# Side-chain changes in a nanobody against a bacterial DUF4440 protein

## The starting design

The target was a bacterial DUF4440 domain-containing protein, and the binder was a 116-residue nanobody. Every structure and effect on binding described here was predicted by computer, and none was measured.

Target sequence: MPSTQTGKETAVSAAVEALRKAMVAGDKAVLEKLAMDELSYGHSSGRLENKAEFIATLTSGKAGFSAIELGDQTVNVVDKIALVRHVFNGTRRKEGDKMKLAILTVWLQQPDQWKLLARQAARL

Starting nanobody: EVQLVESGGGLVQAGGSLGLSCSASGLTVSTYSNGWYRQAPGKQREFVARIFTDGFIVYADTVKGRFTISRDNAKNTVYLQMNSLKPEDTAVYYCSSRRAYGREYWGQGTLVTVSS

Predicted structure:
């Protein structure tokens, strides 16, 4: 049924947008709900963060991004796993400079929402 | 074999300061990401601070502005300077080290008790 696949894609896309907003806002409560405890969050520098470190980085008020724009997004749902790719244009909060990244995020379907399991960035 | 050994724990009055050390053998701290966690009685282990291989530092909100993580590559040692200590900081403090890819190593812990 195309509607089941489309329904999952819509839900995943909404989770991606919620993540974008929470990252810009440094919204700890939303970030905690959107991420799996097993989160592996990879930066383009090769730095890896677990969930606690990812949240601490983004809620510090000095790190993370003051603006994030996502483009060229694709969503591929395979059963309970979603692969999301997009171009990430971010303005770094501390440095003030812009970054353009190719992003892969991996999402896992939970009973009531999709949660982020993994992210890896590469510089463009 | 890798070994991380914490030291510097003890009893300190609220408002006081304490410096913790984590001596590493079997790995070179400069090529690892180094962190501190703590566990209070009856609670889960919680993140305190981490210094990454590129020098980026992150702190938990509860310690930001009071604690400072650092490392001395020549001594192969990671430090946690704890200032303005509160009774809520009472915990066993663990250091950890990991590469970007690979297992995380943990020390045995050092007890910090902050009395009012």
């Amino acid at each position: 049924m195309p509607s089941t696949q489309t329904g999952k894609e819509t839900a995943v896309s909404a989770a991606v947008e919620a993540l974008r907003k929470a990252m810009v806002a440094g919204d700890k409560a939303v970030l905690e709900k959107l991420a799996m405890d097993e989160l592996s969050y990879g930066h383009s520098s090769g730095r890896l963060e677990n969930k606690a470190e990812f949240i601490a980085t983004l809620t510090s008020g000095k790190a993370g991004f003051s603006a994030i724009e996502l483009g060229d997004q694709t969503v591929n749902v395979v059963d309970k796993i979603a692969l999301v790719r997009h171009v990430f244009n971010g303005t770094r909060r501390k440095e003030g400079d812009k970054m353009k990244l190719a992003i892969l995020t991996v999402w896992l379907q939970q009973p009531d929402q999709w949660k982020l399991l993994a992210r890896q960035a590469a510089r463009l | 074999e890798v070994q991380l050994v914490e030291s510097g724990g003890g009893l300190v009055q609220a408002g006081g300061s304490l410096g913790l050390s984590c001596s590493a053998s079997g790995l070179t701290v400069s090529t690892y990401s180094n962190g501190w966690y703590r566990q209070a009685p009856g609670k889960q282990r919680e993140f305190v601070a981490r210094i990454f291989t590129d020098g980026f530092i992150v702190y938990a909100d509860t310690v930001k502005g009071r604690f400072t993580i650092s490392r001395d590559n020549a001594k192969n040692t990671v430090y946690l300077q704890m200032n303005s200590l509160k009774p809520e900081d009472t915990a066993v403090y663990y250091c950890s080290s990991r590469r970007a890819y690979g297992r995380e190593y943990w020390g045995q812990g050092t007890l910090v008790t902050v009395s009012s």

Residues are numbered sequentially along each chain, without an antibody numbering scheme.

The nanobody sat across a target strand and the neighboring helix. On the helix, target Glu53 formed salt bridges with Arg50 of CDR2 and Arg98 of CDR3. From the framework, Tyr37 hydrogen-bonded to target Asn50 and Glu53, and Phe47 lay against target Ala52 and Glu53. CDR2 also placed Val58 on the helix and Phe56 between helix and strand.

Along the strand, the nanobody's Phe52 rested on target Arg47 and Glu49, and its Asp54 paired with that arginine. In CDR3, Ala100 and Tyr101 touched target Leu48.

## Trial 1: Arg98→Leu

Arg98→Leu was likely very detrimental to binding, relative to the starting design. The arginine had both paired with target Glu53 and hydrogen-bonded to the backbone of target Leu48. Leucine's hydrocarbon side chain can do neither, which may explain why no reliable binding arrangement emerged.

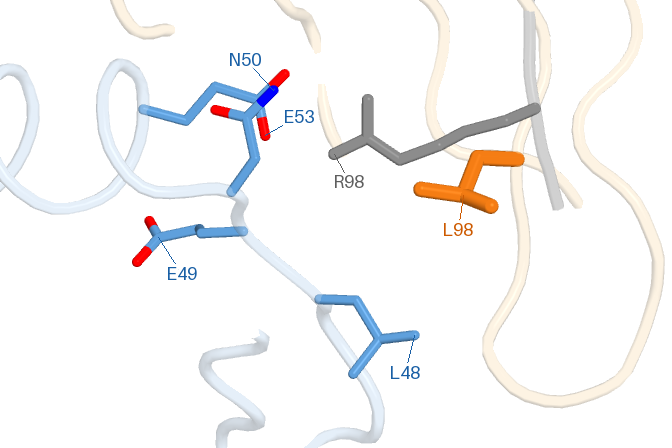
Arg98→Leu near target Leu48 and Glu53, with the old side chain gray, the new one orange and target residues blue. These views use one predicted model apiece and draw its polar contacts as dashes; the text counts only contacts that most of the models share.

## Trial 2: Arg103→Gly

The predicted interface after Arg103→Gly was plausibly more stable. Neither residue at this CDR3 position touched the target consistently, so the contacts did not explain the gain. This variant became the best design so far.

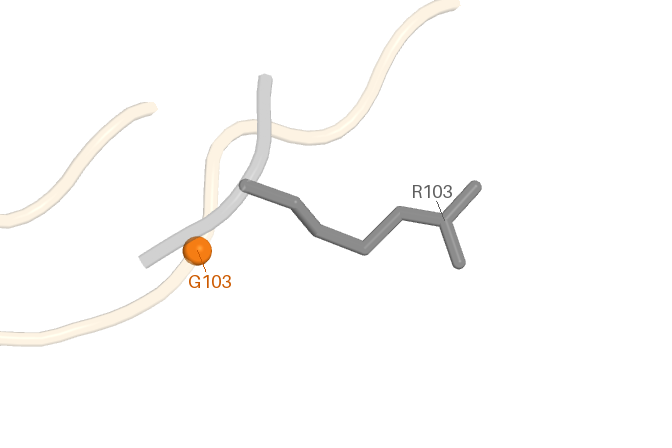
Arg103→Gly, with no target residue close enough to be drawn.

## Trial 3: Phe52→Gly, Phe56→Leu, Val58→Leu and Arg98→Gly

These changes appeared to compromise predicted binding severely, leaving the nanobody without a dependable position. The glycines removed the ring lying on target Arg47 and Glu49 and a charged partner of target Glu53. Either loss could have mattered, as could the leucines facing the helix.

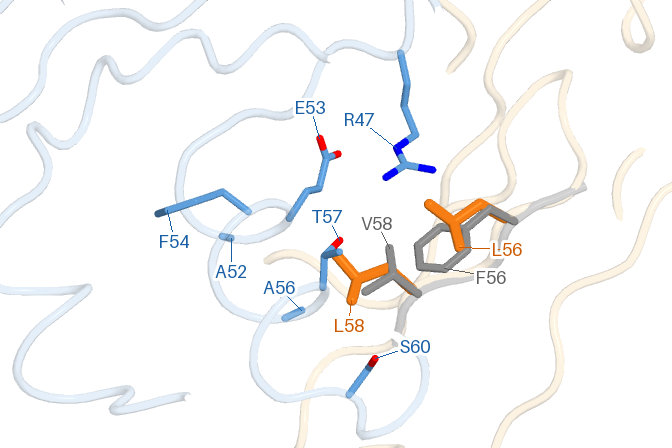
Phe56→Leu and Val58→Leu near target Arg47, Ala56 and Thr57, with the variant laid onto the earlier design's pose.

## Trial 4: Arg50→Asn, Phe52→Trp, Val58→Pro and Tyr59→Lys

This CDR2 combination was likely far worse for binding than the best design so far, and its placement was uncertain. Neutral asparagine could not keep Arg50's salt bridge to target Glu53, and proline may have distorted the backbone beside target Ala56 and Thr57. No single change could be blamed.

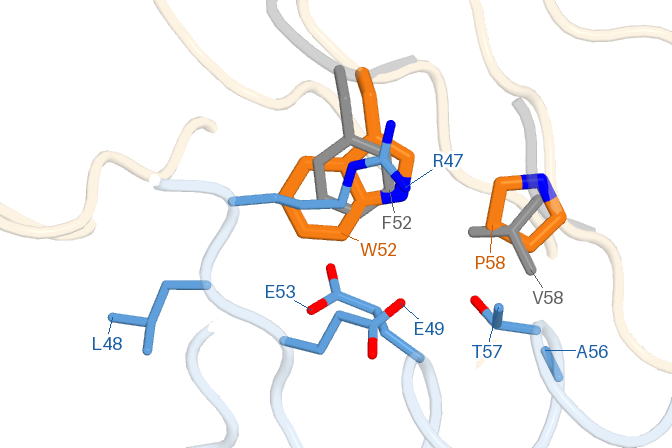
Phe52→Trp and Val58→Pro near target Arg47, Glu49, Ala56 and Thr57.

## Trial 5: Arg98→Tyr

The modelled interface after Arg98→Tyr was plausibly much less stable, with no well-defined arrangement. Tyrosine can donate a hydrogen bond but cannot supply a positive charge to target Glu53. Together with the leucine result, this suggested that the position needed that charge.

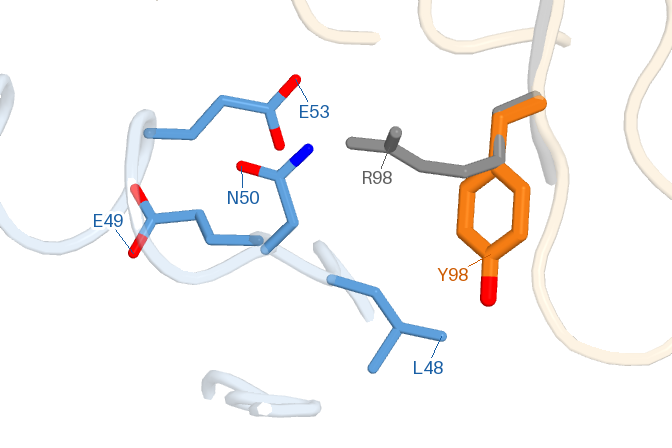
Arg98→Tyr beside target Leu48, Asn50 and Glu53.

## Trial 6: Phe56→Leu and Tyr59→Asn

This pair appeared neutral for predicted binding and was not kept. Phe56 had touched target Arg47, Thr57 and Ala63, whereas leucine leaned toward target Lys62 and Ala63. Position 59 only grazed the helix before and after. The nanobody's Ile57 gained a backbone hydrogen bond to target Lys62, and Arg98 settled against target Leu48, perhaps offsetting the lost ring.

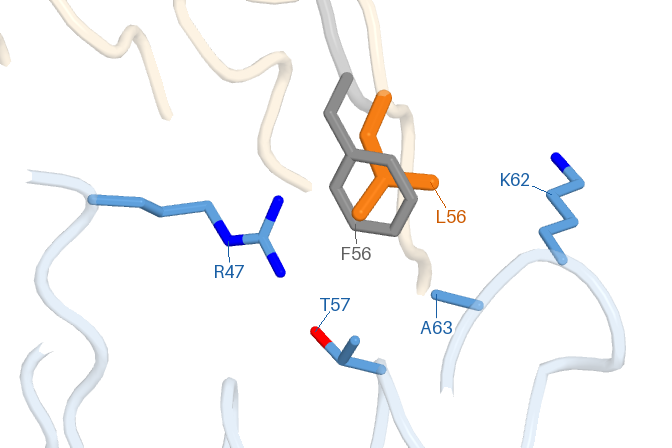
Phe56→Leu among target Arg47, Thr57, Lys62 and Ala63.

## Trial 7: Phe52→Trp and Arg98→Lys

Together, these changes were likely beneficial for binding. Tryptophan kept phenylalanine's contacts with target Arg47 and Glu49 and extended to Leu48 and Glu53. Lysine preserved both the salt bridge and the backbone hydrogen bond of Arg98. The broader ring was a plausible source of the gain, though it was not tested alone. Both changes joined Gly103 in the best design so far.

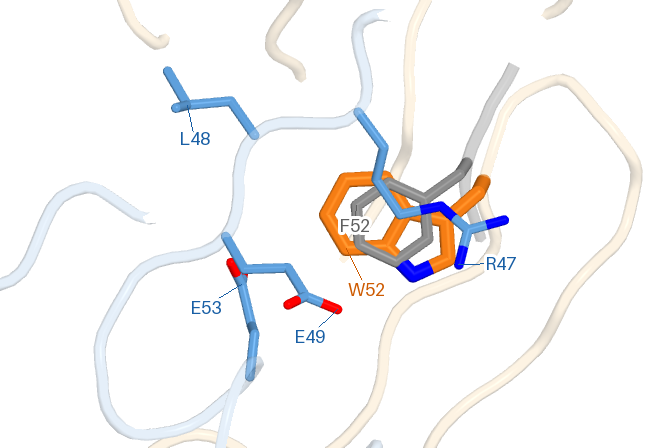
Phe52→Trp against target Arg47, Leu48, Glu49 and Glu53.

## Trial 8: Trp52→Phe, Val58→Leu, Lys98→Leu and Tyr101→Phe

The interface after these changes was plausibly far less stable, and its geometry could not be predicted reliably. Tyr101 had no consistent target contact by this stage, but the variant also shrank the ring at 52 and removed the charge at 98. Leucine at 98 had already been damaging alone, making it a leading suspect.

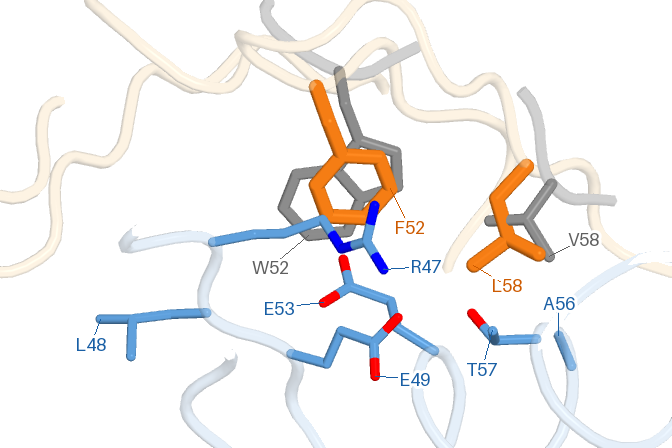
Trp52→Phe and Val58→Leu near target Arg47, Glu53, Ala56 and Thr57.

## Trial 9: Arg50→Lys

Arg50→Lys appeared to weaken predicted binding drastically, and no convincing complex formed. Arginine had lain against target Glu53 while forming a salt bridge with it. Lysine kept the charge, so the site probably also depended on arginine's reach or its flat guanidinium group, which can donate hydrogen bonds in several directions.

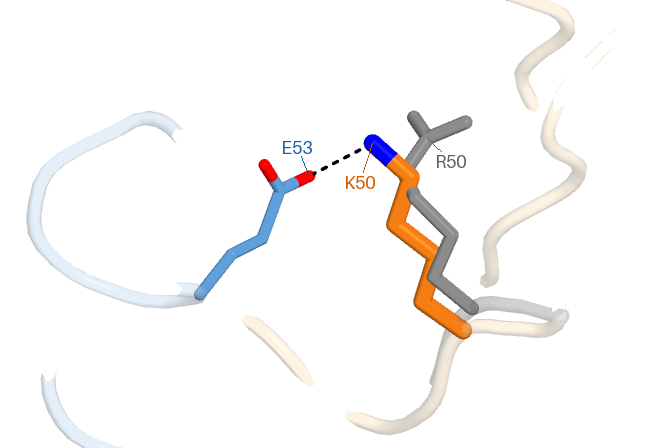
Arg50→Lys beside target Glu53.

## Trial 10: Phe56→Val

Phe56→Val was likely neutral for binding and was set aside. Valine gave up the ring's packing against target Arg47, Thr57 and Ala63 and merely brushed Arg47. Those contacts evidently contributed little overall in the prediction.

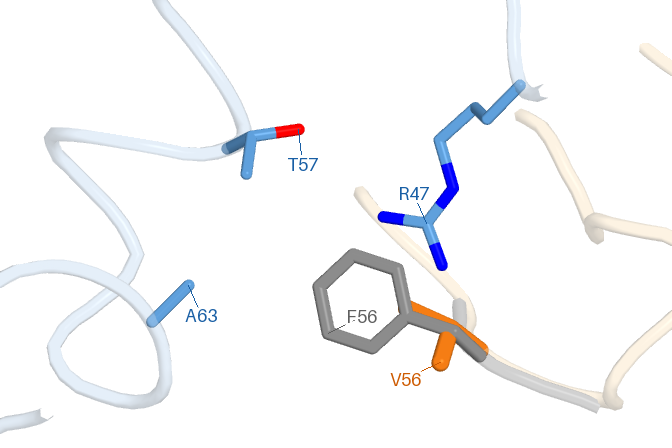
Phe56→Val near target Arg47, Thr57 and Ala63.

## Trial 11: Trp52→Glu

The computed interface after Trp52→Glu was plausibly much less stable, with no settled position for the nanobody. Glutamate might in principle pair with target Arg47. However, it removed a broad packing surface and put a negative charge near target Glu49 and Glu53, where repulsion was likely.

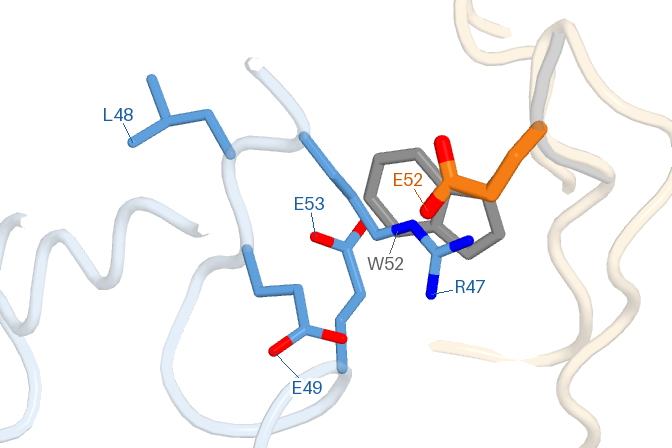
Trp52→Glu near target Arg47, Glu49 and Glu53, with the variant laid onto the earlier design's pose.

## Trial 12: Trp52→Tyr, Asp54→Gly, Tyr59→Asn and Ala100→Arg

This set appeared to compromise predicted binding badly and gave no trustworthy arrangement. It narrowed the ring at 52, removed Asp54's salt bridge to target Arg47, and put a long side chain where alanine had skimmed target Gly46 and Leu48. Their separate effects remained unknown.

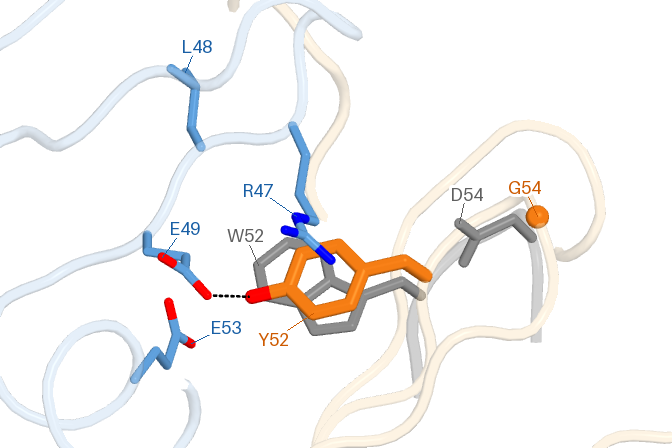
Trp52→Tyr and Asp54→Gly near target Arg47, Leu48, Glu49 and Glu53.

## Trial 13: Val29→Ile, Asp54→Ser, Val58→Ile and Tyr101→Phe

These changes were likely very detrimental to binding, and the predicted placement was again unreliable. Val29, in CDR1, and Tyr101 had made no regular target contact, while Val58 had rested on target Ala56. Serine's inability to form Asp54's salt bridge with target Arg47 was a plausible cause, though it was not isolated.

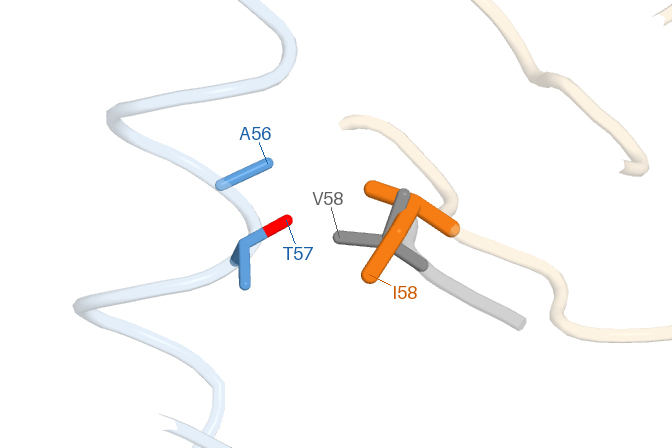
Val58→Ile beside target Ala56 and Thr57.

## Trial 14: Trp52→Tyr

The modelled interface after Trp52→Tyr was plausibly less stable. Tyrosine still lay on target Arg47 and Glu49 but no longer reached Leu48 or Glu53, much like the original phenylalanine. This single change supported the idea that tryptophan's larger surface was useful.

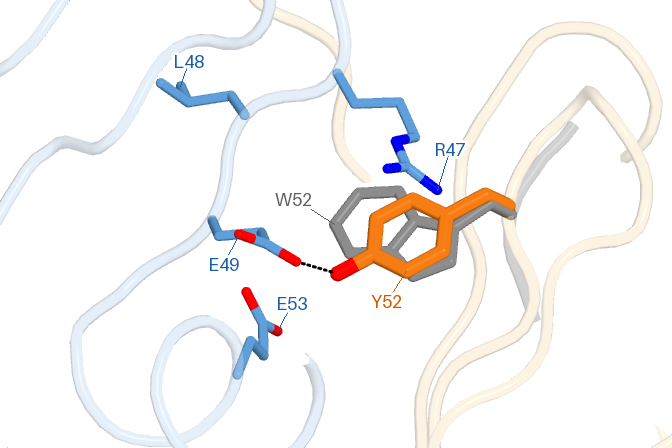
Trp52→Tyr against target Arg47, Leu48, Glu49 and Glu53.

## Trial 15: Arg50→Ser, Tyr59→Leu, Lys98→Leu and Ala100→Tyr

This combination appeared to cut predicted binding sharply, leaving no credible complex. Both positively charged partners of target Glu53 were gone, which probably sufficed. Little could therefore be learned about leucine at 59 or the bulky tyrosine near target Gly46.

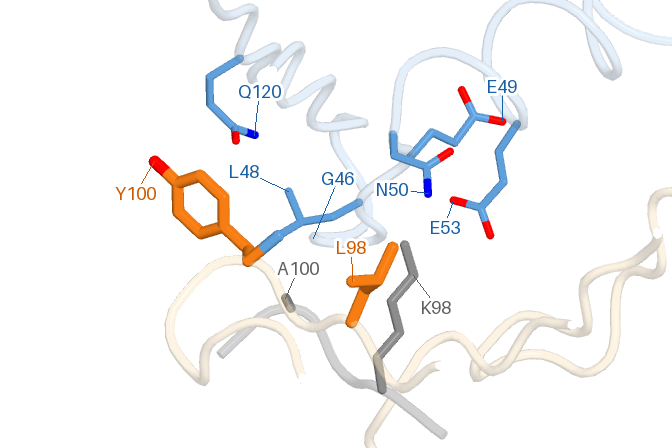
Ala100→Tyr and Lys98→Leu near target Gly46, Leu48, Glu53 and Gln120.

## Trial 16: Trp52→Tyr and Phe56→Trp

This pair was likely far worse for binding than the best design so far. Tyr52 packed only against target Arg47, and Trp56 kept target Ala63 but lost Arg47 and Thr57. The drop exceeded that for Trp52→Tyr alone, suggesting that the larger ring at 56 fitted poorly, at least beside tyrosine.

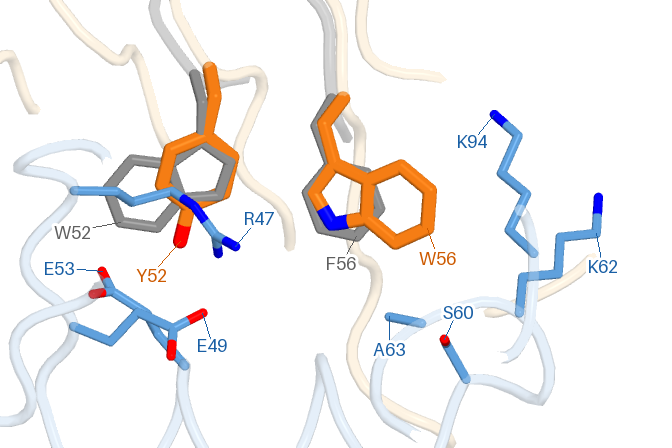
Trp52→Tyr and Phe56→Trp near target Arg47, Glu49, Lys62 and Ala63.

## Trial 17: Phe56→Leu, Val58→Ile, Tyr59→His and Ala100→Pro

The predicted interface after these changes was plausibly more stable. Isoleucine extended valine's contact with target Ala56 to Thr57 and Lys62, and proline sat against target Gly46, which alanine had only skimmed. Leu56 and His59 touched the target lightly. Arg50 lost its packing against target Glu53 but kept the salt bridge.

The nanobody's Ile57 gained a backbone hydrogen bond to target Lys62, as in the earlier variant that paired Leu56 with Asn59. A closer fit at these edges may have helped, though no one change could take the credit. All four were carried forward.

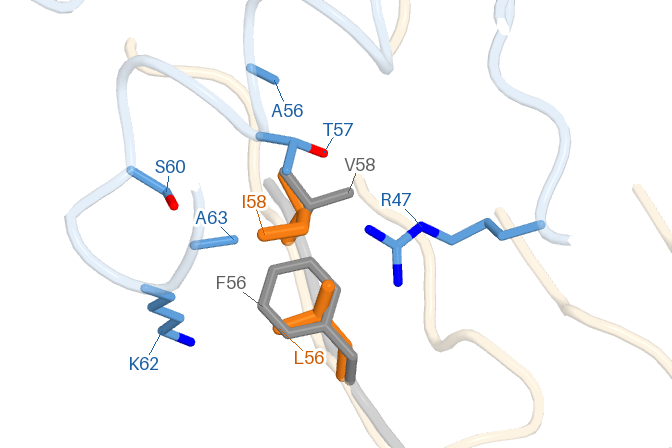
Val58→Ile and Phe56→Leu near target Arg47, Ala56, Thr57 and Lys62.

## Trial 18: Lys98→Arg

Lys98→Arg appeared neutral for predicted binding, so lysine stayed. Arginine kept the salt bridge to target Glu53 and the hydrogen bond to the target Leu48 backbone, and added some packing on Leu48. Either positive residue seemed to serve here.

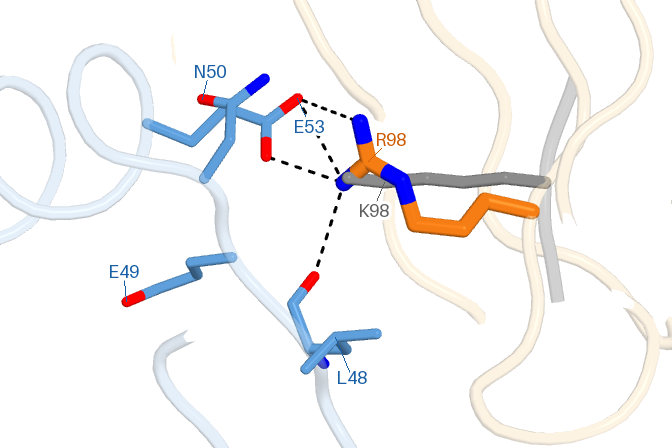
Lys98→Arg beside target Leu48 and Glu53.

## Trial 19: Ile57→Tyr

Ile57→Tyr was likely detrimental to binding and was not kept. Tyrosine preserved this CDR2 position's backbone hydrogen bond to target Lys62 and added further hydrogen bonding and packing there. Leu56 also moved against target Arg47, but Pro100 lost its packing on target Gly46. The nanobody may have shifted unfavorably, although the contacts did not clearly explain the decline.

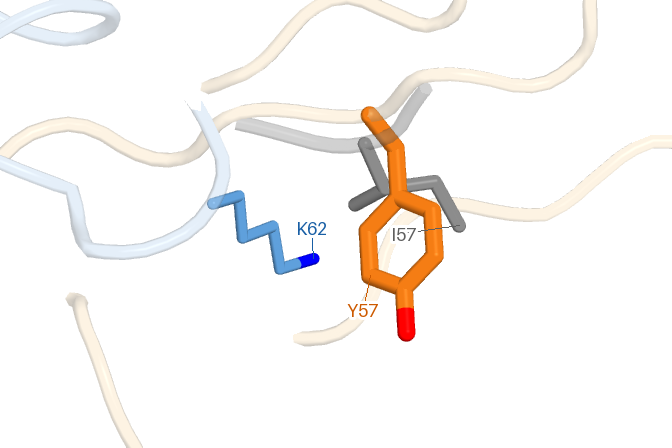
Ile57→Tyr beside target Lys62.

## The final design

The best design overall came from trial 17 and carried Phe52→Trp, Phe56→Leu, Val58→Ile, Tyr59→His, Arg98→Lys, Ala100→Pro and Arg103→Gly.

Final nanobody: EVQLVESGGGLVQAGGSLGLSCSASGLTVSTYSNGWYRQAPGKQREFVARIWTDGLIIHADTVKGRFTISRDNAKNTVYLQMNSLKPEDTAVYYCSSKRPYGGEYWGQGTLVTVSS

It was predicted to bind far better than the starting design, with moderate confidence in the interface. Its framework Asp61 formed a salt bridge with target Lys28, and its Tyr101 hydrogen-bonded to target Gln120. The nanobody's Glu104 lay close to target Glu53, a possible repulsion that went untested.

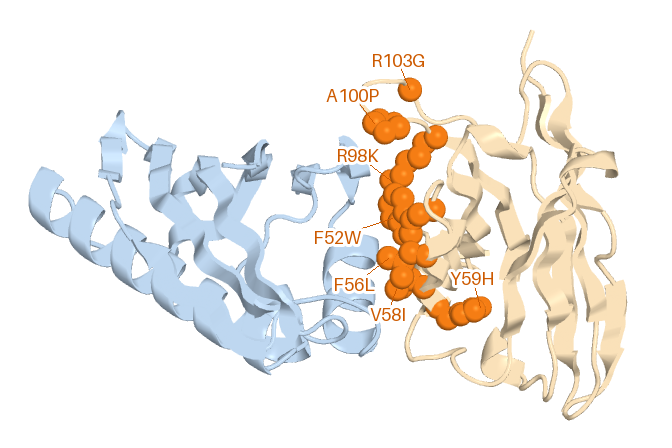
The final complex, with the target pale blue, the nanobody pale orange and side chains that differ from the start as orange spheres.

## What this target wants from a binder

The predictions favored two positive partners for target Glu53: arginine at nanobody position 50, and lysine or arginine at 98, which also bonded to the target Leu48 backbone. They favored tryptophan at 52, spanning target Arg47 to Glu49 and reaching Glu53. Asp54 looked worth keeping opposite target Arg47, although it was only ever changed alongside other residues. Framework Tyr37 and Phe47 also met the target but were never varied.

At the edges, the predictions favored Leu56, Ile58, His59 and Pro100 as a group, with isoleucine retained at 57. Position 56 tolerated smaller aliphatic residues, and glycine was preferred to arginine at 103 for reasons the contacts did not reveal.

The predictions argued against an uncharged residue at 98, lysine at 50, tyrosine or glutamate at 52, and tyrosine at 57. Tryptophan at 56 was also suspect, though it was only tried together with tyrosine at 52.